The starting design, an 87-residue minibinder, lay against the DNA sulfur modification protein DndE with its third helix along a largely hydrophobic surface, flanked by helices 2 and 4.

Target sequence: MAFKLKTSKKTEEILTQIESSTNIPYATLIKLSLALSLRKGPLQEEDFKTNNLGRELNRQTITGDADALYKCLFEVCAHRHMSDEEYFPGAVKAHLDRGAVLLQNELRYSGNDFLQHLSELDKSI

Starting sequence: DEEEILEELEEFLEELEEDEEFDEYQAKKIKKFGKKLKKMPKNPKLQEILYKILILILMKELKKMMKKNPKLRKAFKKRKKKKKKKK

Predicted structure:
Amino acid sequence: MAFKLKTSKKTEEILTQIESSTNIPYATLIKLSLALSLRKGPLQEEDFKTNNLGRELNRQTITGDADALYKCLFEVCAHRHMSDEEYFPGAVKAHLDRGAVLLQNELRYSGNDFLQHLSELDKSI
Amino acid sequence: DEEEILEELEEFLEELEEDEEFDEYQAKKIKKFGKKLKKMPKNPKLQEILYKILILILMKELKKMMKKNPKLRKAFKKRKKKKKKKK
Repeated sequence: MAFKLKTSKKTEEILTQIESSTNIPYATLIKLSLALSLRKGPLQEEDFKTNNLGRELNRQTITGDADALYKCLFEVCAHRHMSDEEYFPGAVKAHLDRGAVLLQNELRYSGNDFLQHLSELDKSI
Repeated sequence: DEEEILEELEEFLEELEEDEEFDEYQAKKIKKFGKKLKKMPKNPKLQEILYKILILILMKELKKMMKKNPKLRKAFKKRKKKKKKKK
């Protein structure tokens, strides 16, 4: 059973830059990235093709006490059951790498409304 | 059964909406839901409720961090004020 994953290099660069400019902790940026990716919908084949050259992250840092909630959300998003091996690290990494790009775009285009937009993410599902 | 679990999740969502912080009791409840969620059909209503819970937990984390980080609090408060003035 895997307990660590490596992000893409792009994800590491994006989240490091956002952390530096906003002072939002890295762990929170990870969770925001996952939330945005889950809002977008099921993973596509290309979402799994990112590299492993970025930051190494522990499963506890990524999902913490909400791991069961995240796994269920991944399954509902995909409309099927996932084994733990399918869920972590593969699906989590794919959602994180896709979500980091979505988070970068959200900051770029939402500007002043970033937190307000995030607080209303539940309405867009 | 399915309807009962959904009602429990909605009650938990209301609980989260009332509390300012995410505490150990709420974290324990999420773990307990994990076992029940394995059995549930994966439907849009479950997706909606769980996503709302996830967002609320994230917002509680951000609020806690803003209390500890005045620079972060000022940055987001300033951006909110600017939008309000424009409208």

On helix 3, binder L50, L54 and L58 covered target L73, L69 and L32, respectively. Helix 2 lay near target C72, and helix 4 near target F114 and L115. All structures and binding effects here were computed, not observed. Each step edited the baseline, the best binder so far, and only improvements were carried forward.

Step 1 changed L to A at position 37, which touched target C72, and L to W at position 72, which touched target T22 and I24. Predicted binding went down. A37 still met C72 and W72 reached target I24 and L115, but the pose shifted and binder F76 left target F114. Either edit could have been responsible.

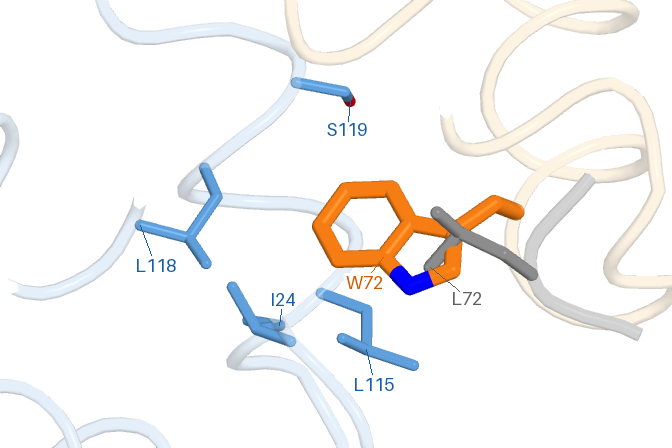
L to W at position 72 near target I24 and L115, with the old side chain gray, the new one orange and target residues blue. In every panel, a dashed line is a polar contact in that particular model; a bond that most other predictions lack is treated as absent in the text.

Step 2 paired L to A at position 37 with R to Y at position 79, which lay against target N112. The variant's modelled affinity came out behind the baseline. In a shifted pose, Y79 met target Q116 and S119, while A37 only grazed target C72. Both losses shared A37, suggesting that leucine's bulk helped seat helix 2.

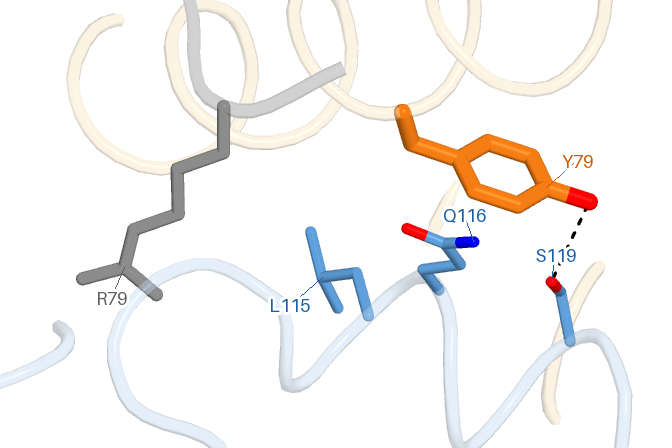
R to Y at position 79, with target L115, Q116 and S119.

Step 3 changed K to R at position 38, which had no stable partner, and M to F at position 65, which touched target P25 and T28. The prediction showed no real difference. R38 sat near the similarly positive target K71, and F65 kept only P25.

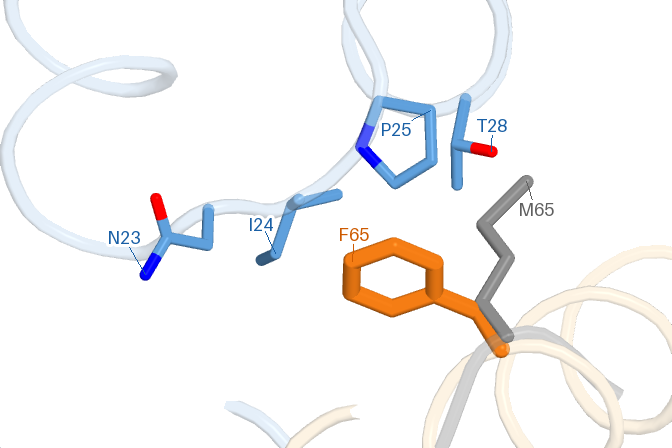
M to F at position 65, with target P25 and T28.

Step 4 made two helix 3 edits: I to W at position 55, against target L121, and I to A at position 57, off the interface. The result was a predicted affinity loss. W55 spread across target L32, A35, L36 and L121 and hydrogen-bonded to the L118 backbone, but binder K42 lost its salt bridge to target E75. Accommodating the large ring, or shortening I57, may have cost more than it returned.

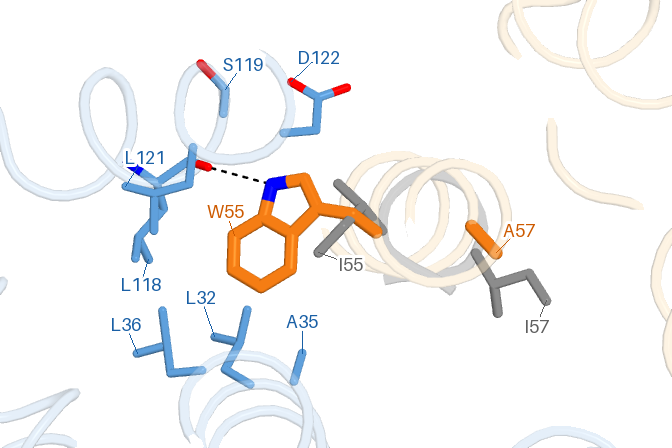
I to W at position 55 and I to A at position 57, with target L32, L118 and L121.

Step 5 combined Q to F at position 47, which touched target V76 early in helix 3, with M to F at position 65. Predicted binding went up, and this variant became the baseline. F47 nestled among target L38, L73, V76, C77 and I125, a nonpolar cluster that probably suited an aromatic ring better than a polar amide. F65 again touched only target P25.

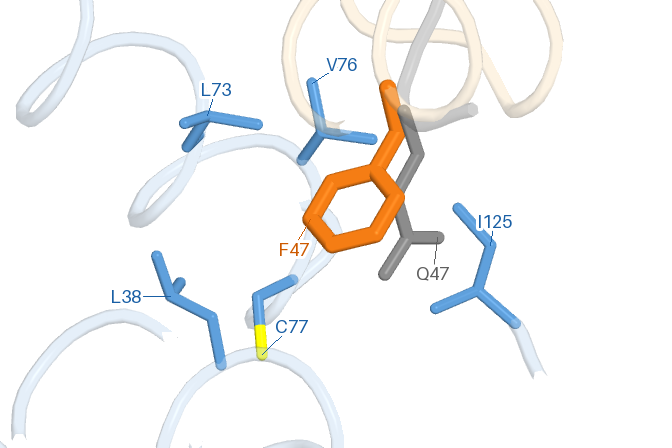
Q to F at position 47, with target L38, L73, V76, C77 and I125.

Step 6 changed F to M at position 65, beside target P25, and F to Y at position 76, beside target L115. Computed affinity came out about even with the baseline. M65 regained target T28, and Y76 kept L115. The preceding gain thus survived without F65, pointing to F47 as its source.

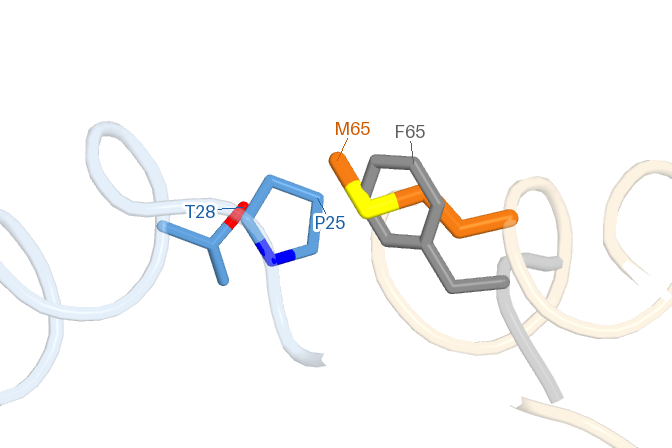
F to M at position 65, with target P25 and T28.

Step 7 changed G to I at position 34 and R to Y at position 79, which only brushed target A68 and N112, respectively. The prediction was better, and both edits entered the baseline. The pose shifted, with I34 covering target A68, L69 and C72 and Y79 resting on target L115 and Q116. Both flanking helices plausibly benefited from added nonpolar surface, though neither edit was tested alone.

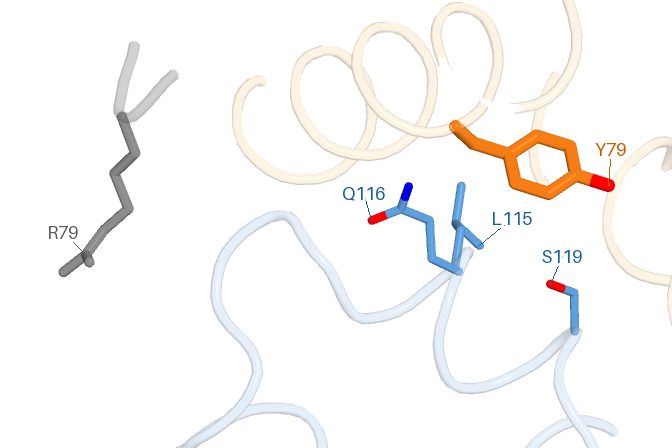
R to Y at position 79, beside target L115, Q116 and S119.

Step 8 changed A to Q at position 27, which had no stable partner, and A to Q at position 75, against target F114 and L115. Predicted affinity stayed near parity. Q27 reached target D65, while Q75 merely skimmed target S21, T22 and N112. New contact on helix 2 may have offset looser packing on helix 4.

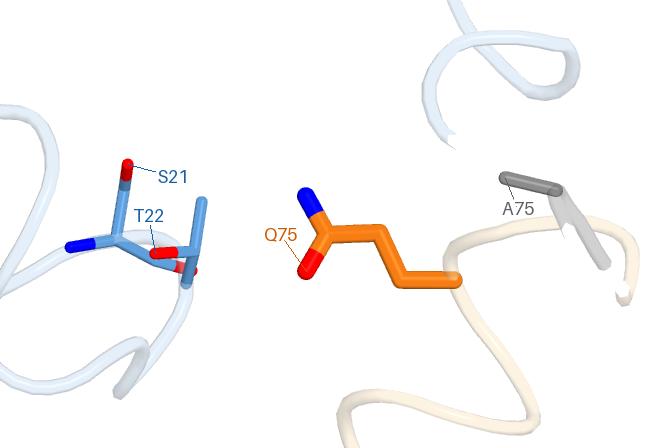
A to Q at position 75, with target S21 and T22.

Step 9 changed Y to L at position 51 and Y to M at position 79. Y51 had touched target A35, R39 and L121 and hydrogen-bonded to the L118 backbone, and Y79 had touched target L115 and Q116. Predicted binding fell sharply. L51 retained only R39, and M79 lay on target Q116 and S119. Leucine lacks tyrosine's reach and hydroxyl, a likely cost, although M79 may have contributed.

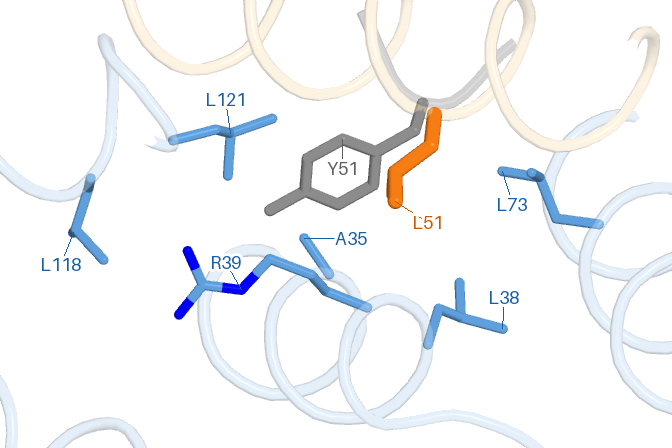
Y to L at position 51, with target A35, R39, L118 and L121.

Step 10 changed K to G at position 68, a loop residue grazing target T22 and N23, and A to L at position 75, against target F114 and L115. Modelled affinity came out roughly level. G68 made no lasting contact, while L75 kept both partners and added target N112. The site apparently had room for leucine without needing it.

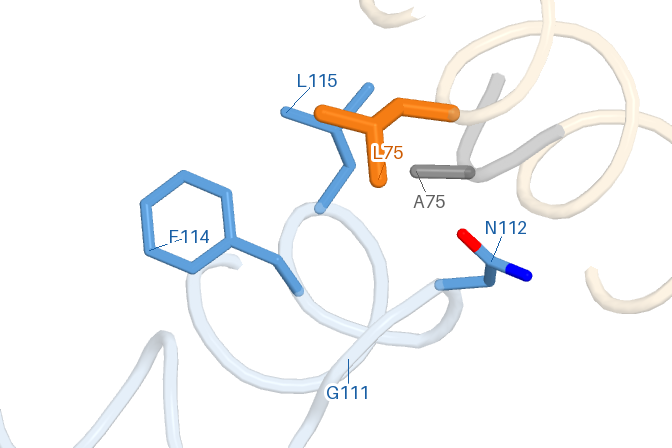
A to L at position 75, with target N112, F114 and L115.

Step 11 changed L to A at position 58, against target K31 and L32, and M to L at position 59, against target L115. The prediction was far worse. A58 scarcely reached the target, L59 met target S119 instead, and the pose shifted. Lost hydrophobic packing in the middle of helix 3 was the likely cause, with each edit's share unresolved.

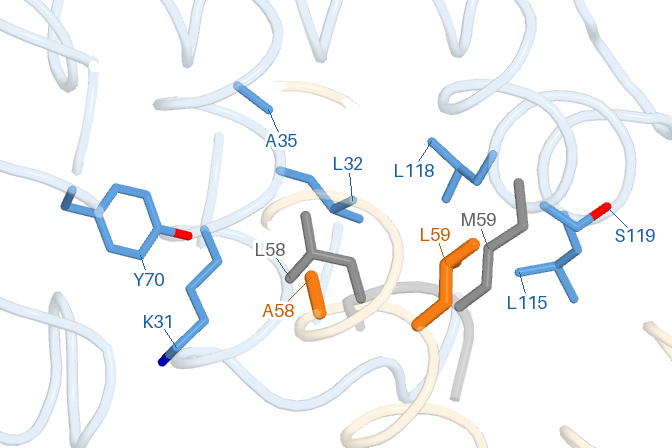
L to A at position 58 and M to L at position 59, with target K31, L32, L115 and S119.

Step 12 changed F to L at position 33, off the interface, and L to W at position 72, then against target F114. The variant showed approximate parity in predicted affinity. L33 stayed clear of the target, while W72 kept F114 and hydrogen-bonded to the target T22 backbone. Tryptophan seemed tolerated in this pose, but the added bond brought no evident benefit.

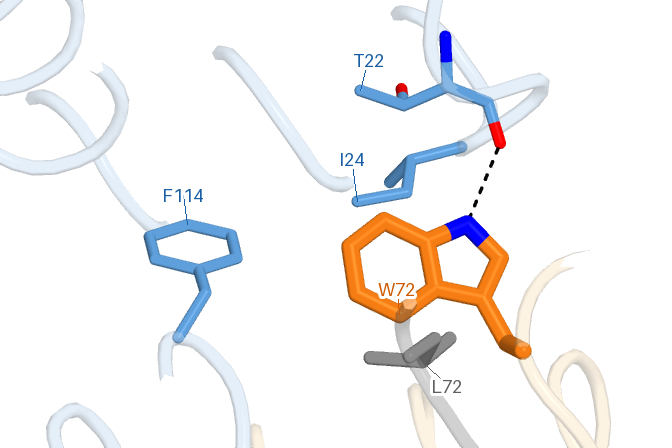
L to W at position 72, with target T22, I24 and F114.

Step 13 changed K to E at position 42, a loop residue touching target E75, V76 and H79, and L to D at position 54, set among target A35, L69, Y70 and L73. Predicted binding dropped steeply. E42 kept only H79, and D54 hydrogen-bonded to Y70 but lost A35 and L69. Burying a carboxylate among nonpolar residues was probably costly, and E42 may also have been repelled by target E75.

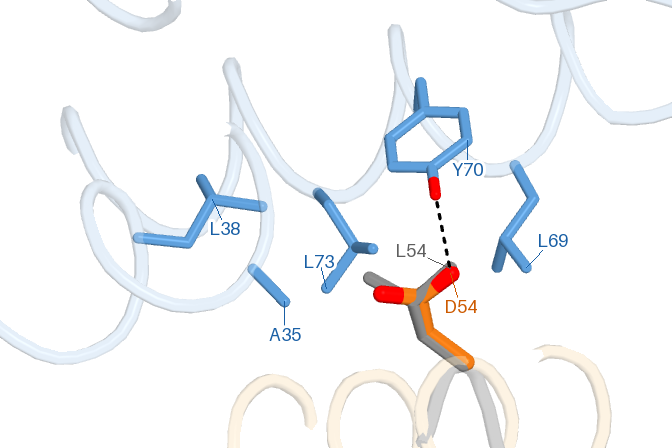
L to D at position 54, with target A35, L69, Y70 and L73.

Step 14 changed F to L at position 65, then on target P25 and T28, and F to Y at position 76, on target L115. Computed affinity came out behind the baseline. L65 kept both partners, but Y76 lost steady contact. Y76 had held L115 in step 6, so the newer pose may have suited it less, or L65 may have packed less well.

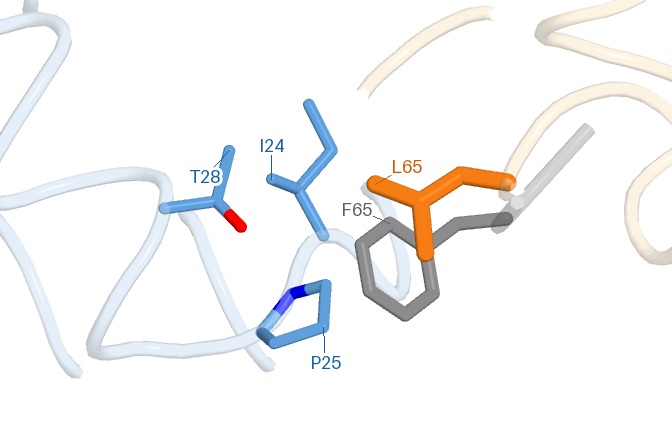
F to L at position 65, with target I24, P25 and T28.

Step 15 changed A to Q at position 27 and K to R at position 87, neither of which had a stable target partner. The prediction was essentially unchanged. Q27 just brushed target D65 and R87 remained free at the chain's end, as would fit peripheral positions.

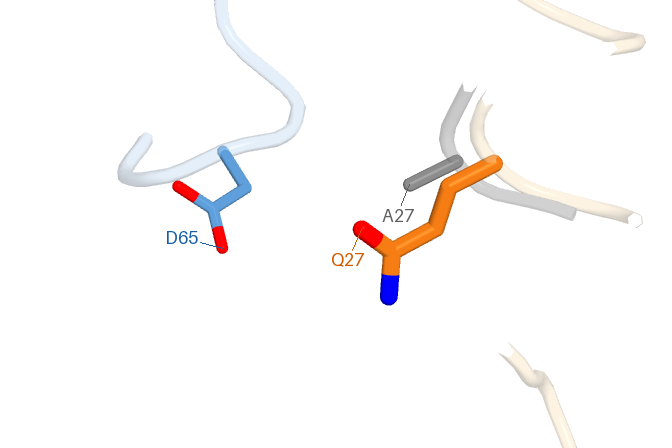
A to Q at position 27, with target D65.

Step 16 changed K to H at position 68, near target T22 and N23, and K to H at position 78, which touched target N112 and formed a salt bridge with D113. Expected affinity held near parity. H68 grazed N23, while H78 kept N112 and hydrogen-bonded to D113, so one polar interaction apparently substituted for another.

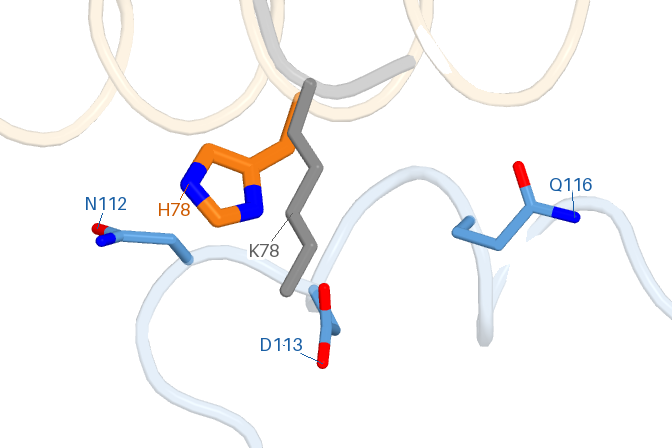
K to H at position 78, with target N112 and D113.

Step 17 changed I to G at position 34, against target A68, L69 and C72, and Y to L at position 51, which bridged target A35 and L121. Predicted binding was far lower. G34 hardly reached A68, and L51 touched target A35, R39 and I125 without the hydrogen bond to L118. A second large loss involving L51 suggested that the tyrosine mattered, though glycine also stripped packing from helix 2.

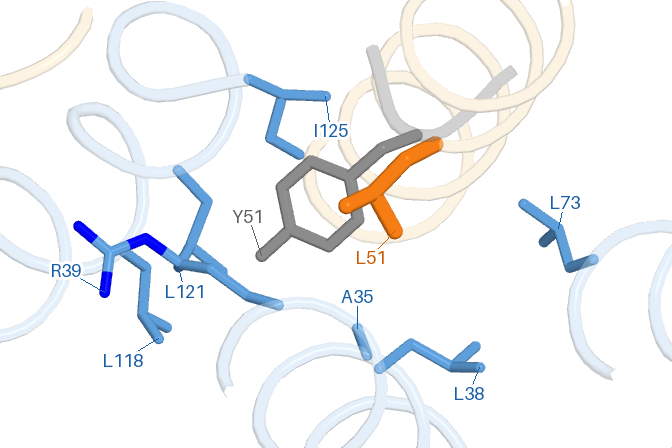
Y to L at position 51, with target A35, R39, L118 and I125.

Step 18 changed K to R at position 42, beside target E75, V76 and H79, and L to Y at position 58, against target K31 and L32. Modelled affinity came out far behind the baseline. R42 formed a salt bridge with E75 but left H79, and Y58 traded L32 for a hydrogen bond to target Y70. Together with step 11, this suggested that leucine fitted position 58 better than a small or aromatic side chain, although both variants carried a second edit.

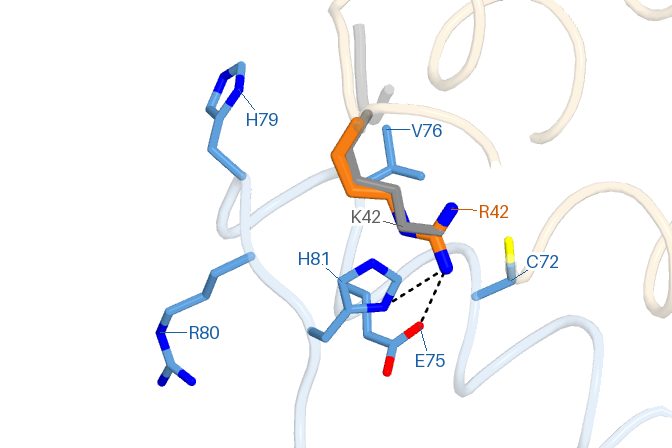
K to R at position 42, with target E75, V76 and H79.

The best design was the step 7 variant, predicted to bind far better than the start, with a confidently modelled interface. It carried G to I at position 34, Q to F at position 47, M to F at position 65 and R to Y at position 79.

Final sequence: DEEEILEELEEFLEELEEDEEFDEYQAKKIKKFIKKLKKMPKNPKLFEILYKILILILMKELKKFMKKNPKLRKAFKKYKKKKKKKK

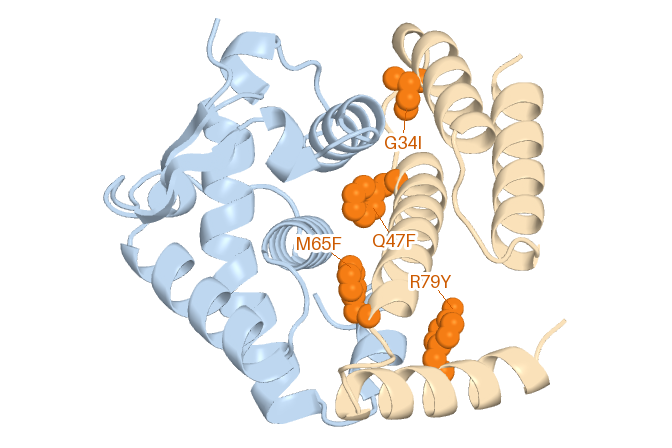
The final complex, with the target pale blue, the binder pale orange and side chains that differ from the start as orange spheres.

Against DndE, the predictions favored a hydrophobic stripe on binder helix 3: phenylalanine at 47 in the cluster around target L73, tyrosine at 51 spanning target A35 and L121, and leucines at 54 and 58 against target L69 and L32. On the flanks, they favored isoleucine at 34 together with tyrosine at 79, and probably leucine at 37. Position 65 accepted methionine or phenylalanine, and positions 27, 68, 75 and 78 tolerated the edits tried. Because edits came in pairs, the cautions remained inferences: avoid shrinking positions 34, 37, 51 or 58, burying a charge at 54, or placing large rings at 55 or 58, and take care in replacing binder K42 or M59. New hydrogen bonds did not rescue predicted affinity where the nonpolar fit was disrupted.